# A minibinder against a Pseudomonadota 2OG-Fe(II) oxygenase

Target sequence: MIEPQDYPFTLKRAVPDAFCNHVNALIQSNIDQFQGNQAGGARRFMKMDYVSPDGDQVLYAMKQKLAQHFDLGDYVVPPNLKDFVGYITEGGAIHPHTDADLPGRRHVRINVLVSQPGGCVPLMENMPIAVSVGDAWLNLASQVIHATTPVKGPGFRSAISFGYQIEPARGDAFFRVHQDWMKTVRGLAA

Starting binder sequence: MSFGEKFAEEQARAFVENLKSYPKEDLRTFVATSEAELAADFENLDEFELKSIKFYAEELKKYLEE

The predicted pose of the binder on its target:
């Protein structure tokens, strides 16, 4: 695997340690509610209905702060758009995939890494990106194939993923920045 | 094959190249986990995801037999 590259949509130290602790405690307190593939899958997640003004204020404030930082502009948060927290144990990974748009929108996500034992490097169009615990990154989920490498070692690799459906023109502008970055990093690898 | 299928194969092959730095024993575990997840959740995966996972699982199996 080539060395992880700086991604233009990464925010280093995006969240304080207290936020990571909050999310990790949420995982442990709700461990029986996490869902995954039945056949002993190493990846589990819990969809969250309570990232809202009336629910978990810590998560809600962070969702809004990160959307503002990455300048997402106007976005829709429909009832069917889920924020989730997930963890992956040894040998698990996120498969290469994209996530669908709502009609007339672009699906993007902002992910925050809150724990990591080893491995499980995020891949953006199969380019490894440099992400540490406490960092956030904008994932152009419908336009960029994304995955992780497998988790190495015991423990949980955990992240919270905030979902947004933004204006197509803004999503397409972000995607052009991604494409220019890909040309640069592919040129260095050549 | 269609553009989508060619693109999925290219991305799955690149994914496999990223994993070749792992010990083969770890990759055997990953393949087994991925196949178990496919069997359990294939109805929740779209056609692109299913083809991609099947492709990289096959490529990893070939690599592991070398």
């Amino acid at each position: 695997m080539i060395e992880p590259q700086d991604y233009p949509f990464t925010l280093k130290r995006a969240v304080p340690d207290a936020f990571c602790n909050h999310v990790n405690a949420l995982i442990q307190s709700n461990i029986d509610q996490f869902q995954g593939n039945q056949a002993g899958g190493a990846r589990r997640f819990m969809k969250m209905d309570y990232v809202s003004p009336d629910g978990d204020q810590v998560l809600y404030a962070m969702k809004q702060k990160l959307a503002q930082h990455f300048d997402l502009g106007d976005y829709v948060v429909p009832p069917n758009l889920k924020d989730f927290v997930g963890y992956i144990t040894e040998g698990g990974a996120i498969h290469p995939h994209t996530d669908a748009d709502l009609p007339g929108r672009r699906h993007v996500r902002i992910n925050v890494l809150v724990s990591q034992p080893g491995g499980c490097v995020p891949l953006m169009e199969n380019m490894p990106i440099a992400v540490s615990v406490g960092d956030a990154w904008l994932n152009l989920a419908s336009q960029v194939i994304h995955a992780t490498t497998p988790v190495k070692g015991p423990g949980f690799r955990s992240a919270i993923s905030f979902g947004y459906q933004i204006e197509p023109a803004r999503g397409d502008a972000f995607f052009r920045v991604h494409q220019d970055w890909m040309k640069t990093v592919r040129g260095l690898a050549a | 094959m269609s553009f989508g299928e060619k693109f999925a194969e290219e991305q799955a092959r690149a994914f496999v190249e990223n994993l070749k730095s792992y010990p083969k024993e770890d990759l055997r575990t990953f393949v087994a986990t991925s196949e178990a997840e496919l069997a359990a959740d294939f109805e929740n995966l779209d056609e692109f995801e299913l083809k991609s996972i099947k492709f990289y699982a096959e490529e990893l199996k070939k690599y592991l037999e070398e």

The target, a 2OG-Fe(II) oxygenase, presents a site made mostly of loops to a 66-residue, three-helix binder. Helix 1 lies against target P96, L123, N126, I145 and A147, and the loop after it reaches target P150 and K152. Helices 2 and 3 meet the target's A93–H97 loop, with helix 2 extending to target N37 and A39.

All structures and outcomes here are computational predictions, not experimental measurements. Each trial alters the reference, meaning the best design so far, and is compared with it. Substitutions are always in the binder.

## Helix 1 and the surface around target L123

Trial 1 makes N18G, which ranks far lower than the starting design. Binder N18 touches target M1 and L123 and hydrogen bonds to the backbone of target N126, whereas the glycine variant cannot be placed reliably. Glycine removes the side chain and also favors helix less, so a loosened helix 1 is one plausible cause.

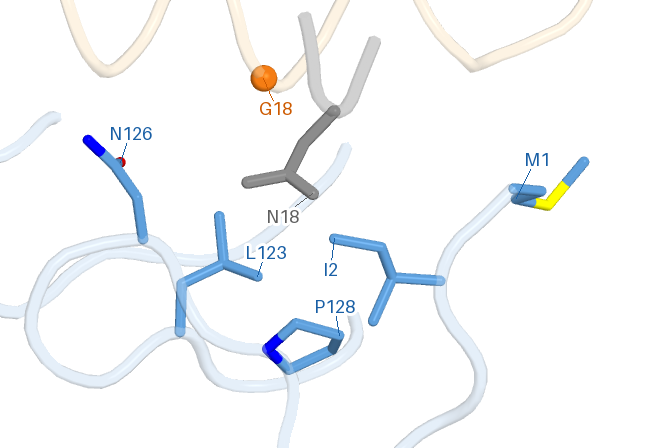
N18G near target M1, L123 and N126, with the old side chain in gray, the new residue in orange and target residues in blue. The close-ups each come from a single predicted structure, whose polar contacts are dashed; the text follows the consensus of the predictions, so the two can differ.

Trial 2, F15Y, is expected to help and becomes the reference. Like the phenylalanine, the tyrosine nestles among target P96, L123 and A147, and its backbone bonds to target N126. Its hydroxyl adds a hydrogen bond to the backbone of target T148, while binder E49 gains one to target H95. The benefit probably comes from satisfying a polar backbone group without giving up any ring packing.

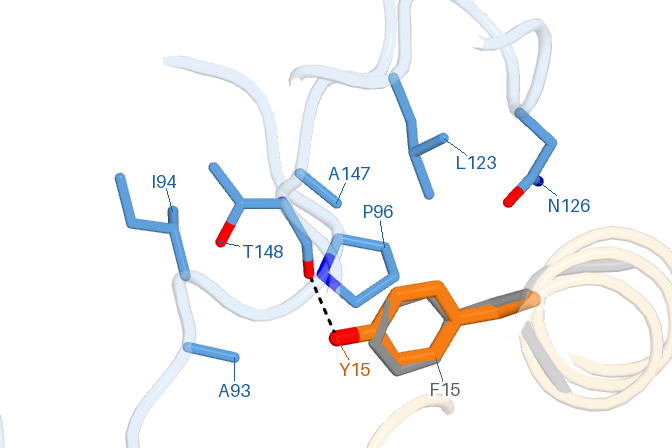
F15Y among target P96, L123, A147 and T148.

In trial 3, N18I ranks about the same and is not kept. Isoleucine rests against target L123 and N126 but cannot make the asparagine's hydrogen bond. The binder shifts, losing contacts from its Q11, A14 and Y15 to target N126 and gaining a salt bridge from its D26 to target K152. The asparagine's bond thus seems dispensable, which points to lost bulk or helix stability as the trouble with glycine.

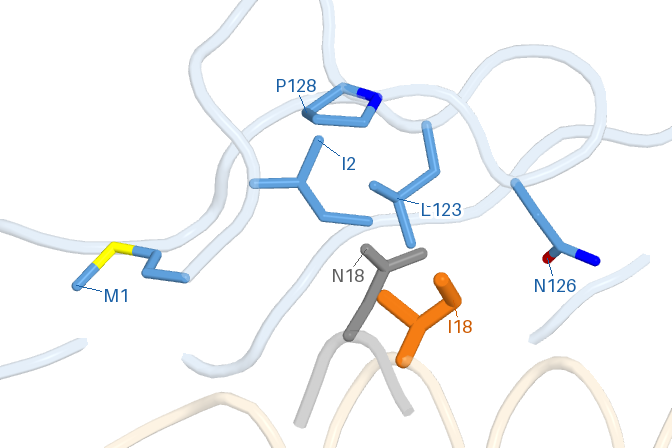
N18I beside target M1, L123 and N126.

## Helices 2 and 3 and the loops around target N37 and H95

Trial 4 combines L19I, A36S, D41F and F48I, and is predicted to destabilize the complex severely. In the reference, binder L19 meets target T149 and P150, binder D41 meets target N37, and binder F48 meets target I145, while binder A36 has no consistent partner. The variant has no trustworthy binding position, so the cause is unresolved. Two more β-branched residues in helices, or a nonpolar ring facing a polar loop, could contribute.

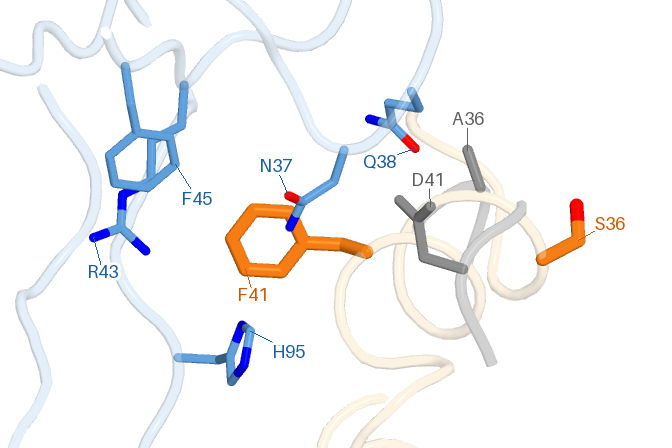
D41F and A36S, with the variant overlaid on the earlier pose, near target N37, Q38 and R43.

For T33V and L45F in trial 5, the predicted effect is positive, and both carry forward. Binder T33 has no lasting contact, but the similarly shaped, nonpolar valine settles against target G91, where the lack of a side chain leaves the backbone accessible. Binder F45 leans on target H95, which the leucine only grazes. Binder F30 also reaches that histidine, though binder E49 loses its bond to it. Closer nonpolar packing may explain the gain, but neither substitution is tested alone.

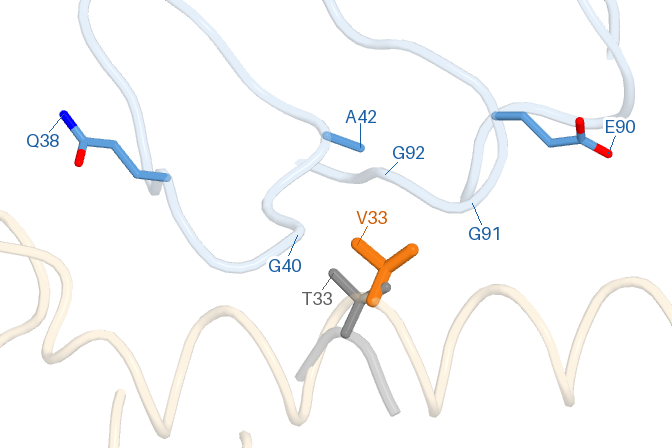
T33V near target A42, E90, G91 and G92.

Trial 6 pairs F42Q with Y56D and ranks higher, giving a new reference. Binder position 42 makes no consistent contact in either form. At binder position 56, aspartate gives up the tyrosine's contact with target P96 but keeps a hydrogen bond to target H95 and sits against it. A carboxylate is a natural partner for a histidine NH. Binder S34 also gains a bond to this histidine, while helix 1 loses several contacts with target N126. Better polar pairing may outweigh those losses, though F42Q could matter too.

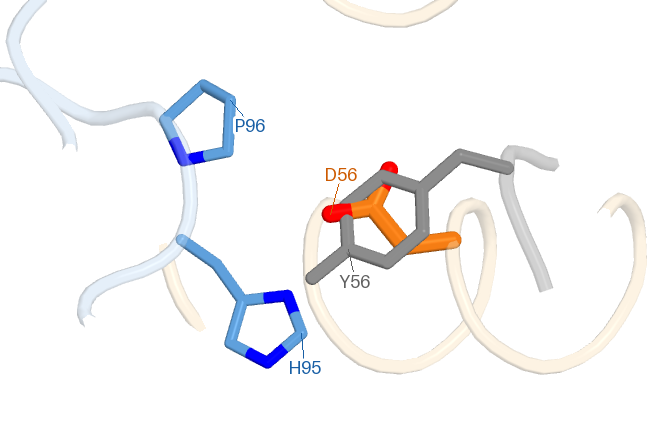
Y56D beside target H95 and P96.

Trial 7, S34F with F45L, is expected to hurt and is set aside. Binder F34 trades the serine's hydrogen bond to target H95 for packing against target H95 and P150, while binder F30 loses contact with target A93 and H95. Back as leucine, binder position 45 loses its glancing contact with target R43. The new ring may crowd binder F30, but the reversion could also be responsible.

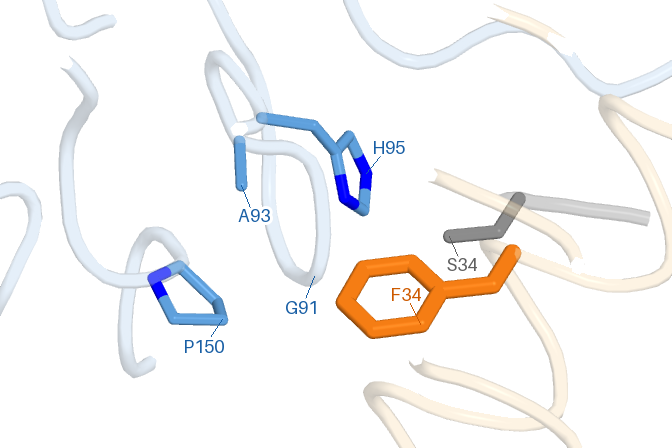
S34F among target G91, A93, H95 and P150.

With E37S, D41E, F48H and I53H, trial 8 ranks far lower. Binder position 37 stays marginal, and the longer E41 gains contact with target G36 and N37, including a hydrogen bond to the latter's backbone. Binder H53 still touches target H95, but binder H48 keeps only target H97, losing the phenylalanine's reach to target T98 and I145. The salt bridge from binder E49 to target R43 also disappears. A poorer fit along helix 3 plausibly outweighs the new bond.

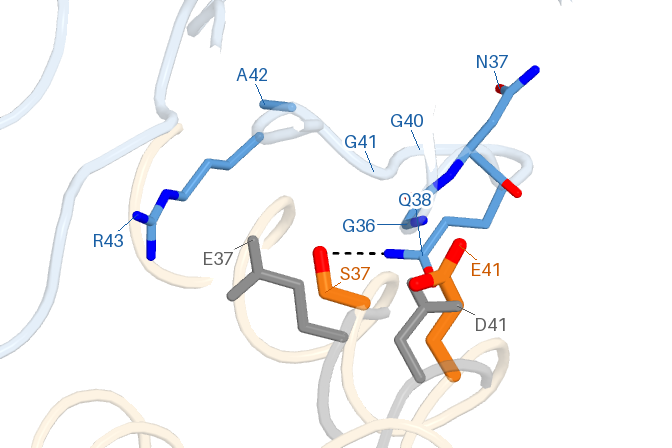
D41E and E37S along target G36, N37, Q38 and G40.

## The flanks at target I145, K152 and R43

Trial 9 introduces Q11Y, A14P, D26E and A40F, which together are predicted to stabilize the complex and enter the reference. Binder Y11 retains the glutamine's contacts with target E125 and I145 and its backbone bond to target N126, but not its side-chain bond. Binder E26 forms a salt bridge with target K152, which the shorter aspartate hardly reaches, and binder F40 finds a new contact at target A39. Binder P14, like the alanine, only brushes target N126. Proline usually strains a helix, so it may simply be tolerated alongside the other changes.

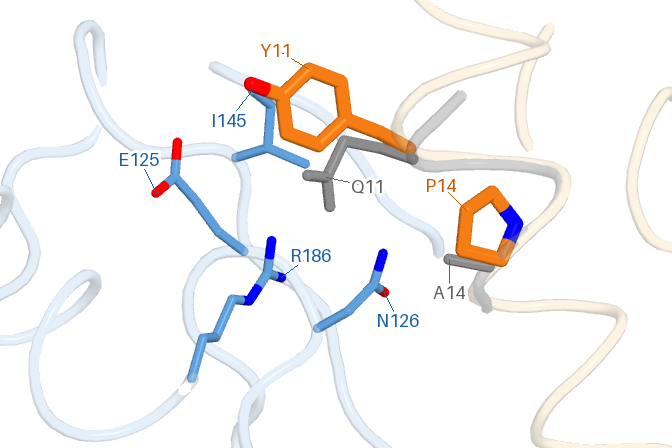
Q11Y and A14P near target E125, N126 and I145.

In trial 10, the predicted effect of Y11F, F30I, F45I and E49Y is negative, so the reference stands. Binder F11 preserves the tyrosine's contacts. Binder I30 keeps target P150 and gains G91, but loses target A93 and H95, and binder I45 no longer reaches target R43. Binder Y49 spreads over target I94, H95 and H97 and bonds to the H95 backbone, yet replaces the salt bridge to target R43 with a hydrogen bond. These additions apparently do not make up for the lost charge pair and ring contacts.

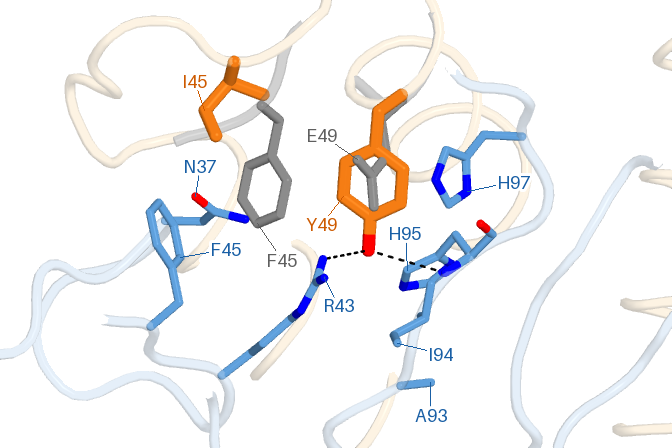
E49Y and F45I near target R43, I94, H95 and H97.

Trial 11 makes F7N and E65A, and is expected to hurt badly. Binder F7 covers target P96 and I145, two nonpolar side chains that the small, polar asparagine fails to engage. Binder Y11, Y22 and F48 lose contacts as well, although binder D41 gains a salt bridge to target R44. Since binder position 65 has no regular partner before or after, losing the ring is the likelier cause.

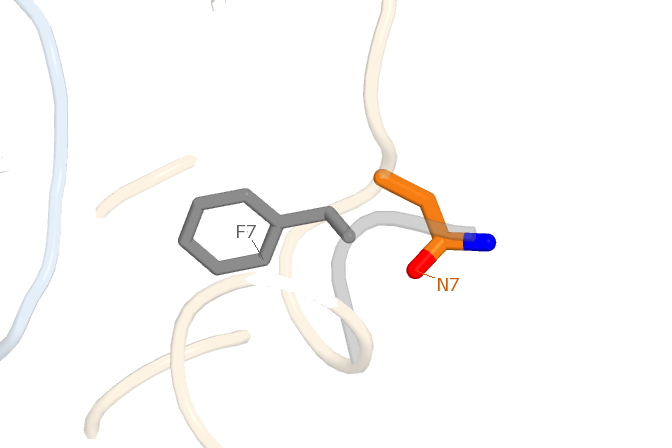
F7N, with the old binder overlaid on the new pose and no target residue near enough to draw.

## The patch by target P96 and the surrounding loops

Trial 12 brings P14N, Y15R, D41N and I53R, and ranks far lower. Binder position 14 is peripheral, but the other changes replace the ring beside target P96, L123 and A147, the aspartate bonded to target N37, and the isoleucine on target H95. No dependable arrangement of the complex emerges. Placing two charged arginines where a ring and a nonpolar chain pack is a reasonable suspect.

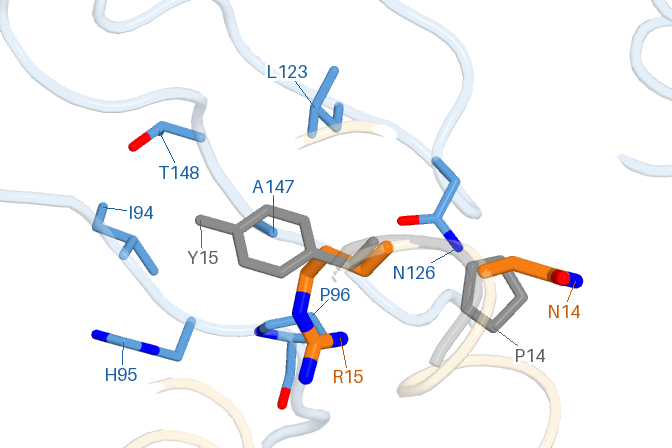
Y15R and P14N, with the variant overlaid on the earlier pose, near target P96, L123, N126 and T148.

For T29R and E49Q in trial 13, the predicted effect is roughly neutral, and neither is retained. Binder R29 lies against target E90 and G91, which the threonine only skims, and forms a salt bridge with the glutamate. Binder Q49 stays on target H97 but loses the bridge to target R43, and binder F45 also parts from that arginine. One charge pair may offset the other.

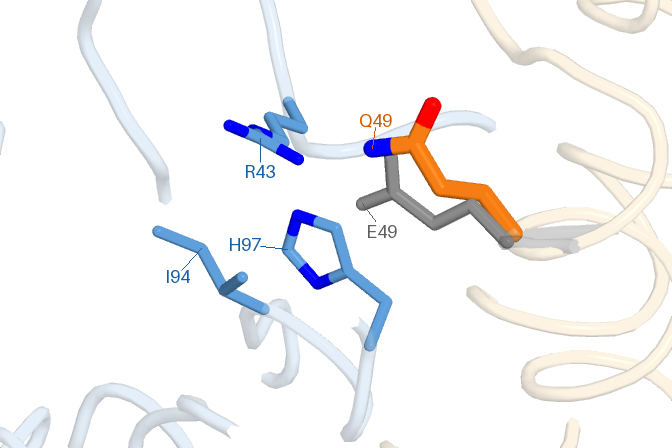
E49Q near target R43, I94 and H97.

Trial 14, Y15G alone, is predicted to destabilize the complex greatly. Glycine can supply neither the packing against target P96, L123 and A147 nor the hydroxyl bond to target T148, and the binder's placement becomes uncertain. This suggests that the tyrosine is an anchor, though added helix flexibility may contribute.

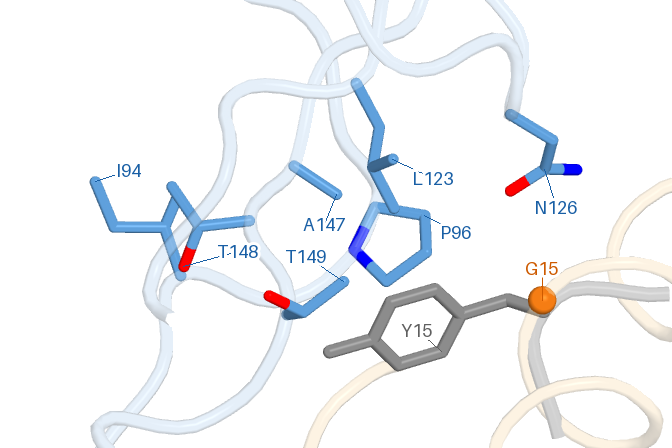
Y15G, with the variant overlaid on the earlier pose, among target P96, L123, A147 and T148.

Trial 15 combines Y15K, Y22N, A36Q and F48W, and its predicted effect is strongly negative. The binder sits differently, with its K15 at target S142 instead of the tyrosine's patch. Binder N22 bonds to target E125 and R186, whereas Y22 touches target M1 and P150. Binder Q36 loses the alanine's contact with target G40, and binder W48 loses the phenylalanine's with target H97 and T98. Removing the ring at position 15 may drive the move, but it is not isolated here.

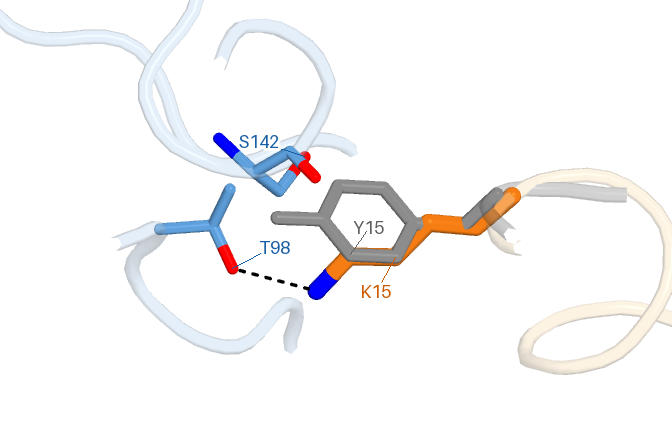
Y15K, with the old binder overlaid on the new pose, near target T98 and S142.

In trial 16, N44Q leaves the ranking essentially unchanged and is not adopted. Binder N44 rests on target F45, while the longer glutamine only grazes target R43, R44 and F45. This edge contact seems to count for little.

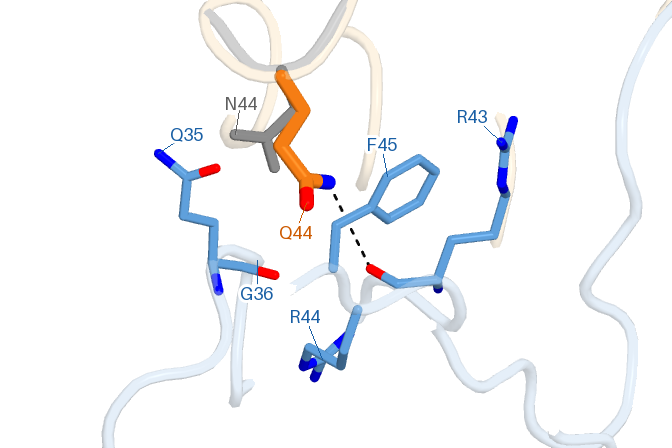
N44Q beside target R43, R44 and F45.

## The whole interface

The best design is the reference from trial 9, which ranks far higher than the start and has a confidently predicted interface. It carries Q11Y, A14P, F15Y, D26E, T33V, A40F, F42Q, L45F and Y56D.

Final binder sequence: MSFGEKFAEEYARPYVENLKSYPKEELRTFVAVSEAELAFDQENFDEFELKSIKFDAEELKKYLEE

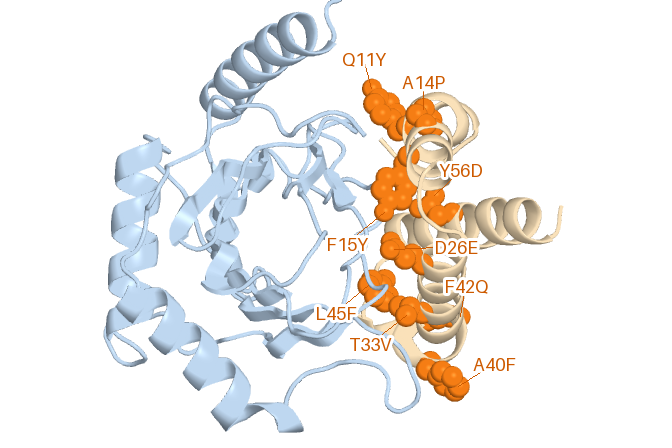
The final complex, with the target in pale blue, the binder in pale orange and side chains that differ from the start as orange spheres.

The predictions most clearly favor an aromatic ring at binder position 15, against target P96, L123 and A147. Tyrosine, which also bonds to the backbone of target T148, is the only improvement shown by a single substitution. Grouped substitutions suggest keeping phenylalanine at binder position 7 for target P96 and I145, at 30 for target A93, H95 and P150, and at 48 for target H97 and T98.

Around target H95, the favored design combines small hydrogen-bonding side chains, binder S34 and D56, with nonpolar I53. It covers nearby loops with binder Y11, V33, F40 and F45, and pairs binder E26 and E49 with target K152 and R43, respectively. The individual value of these residues is less certain.

The predictions disfavor glycine at binder positions 15 and 18, along with combinations that put a positive charge at 15 or exchange the interface phenylalanines for smaller or polar residues. Extra contacts elsewhere are not expected to make up for losing those rings.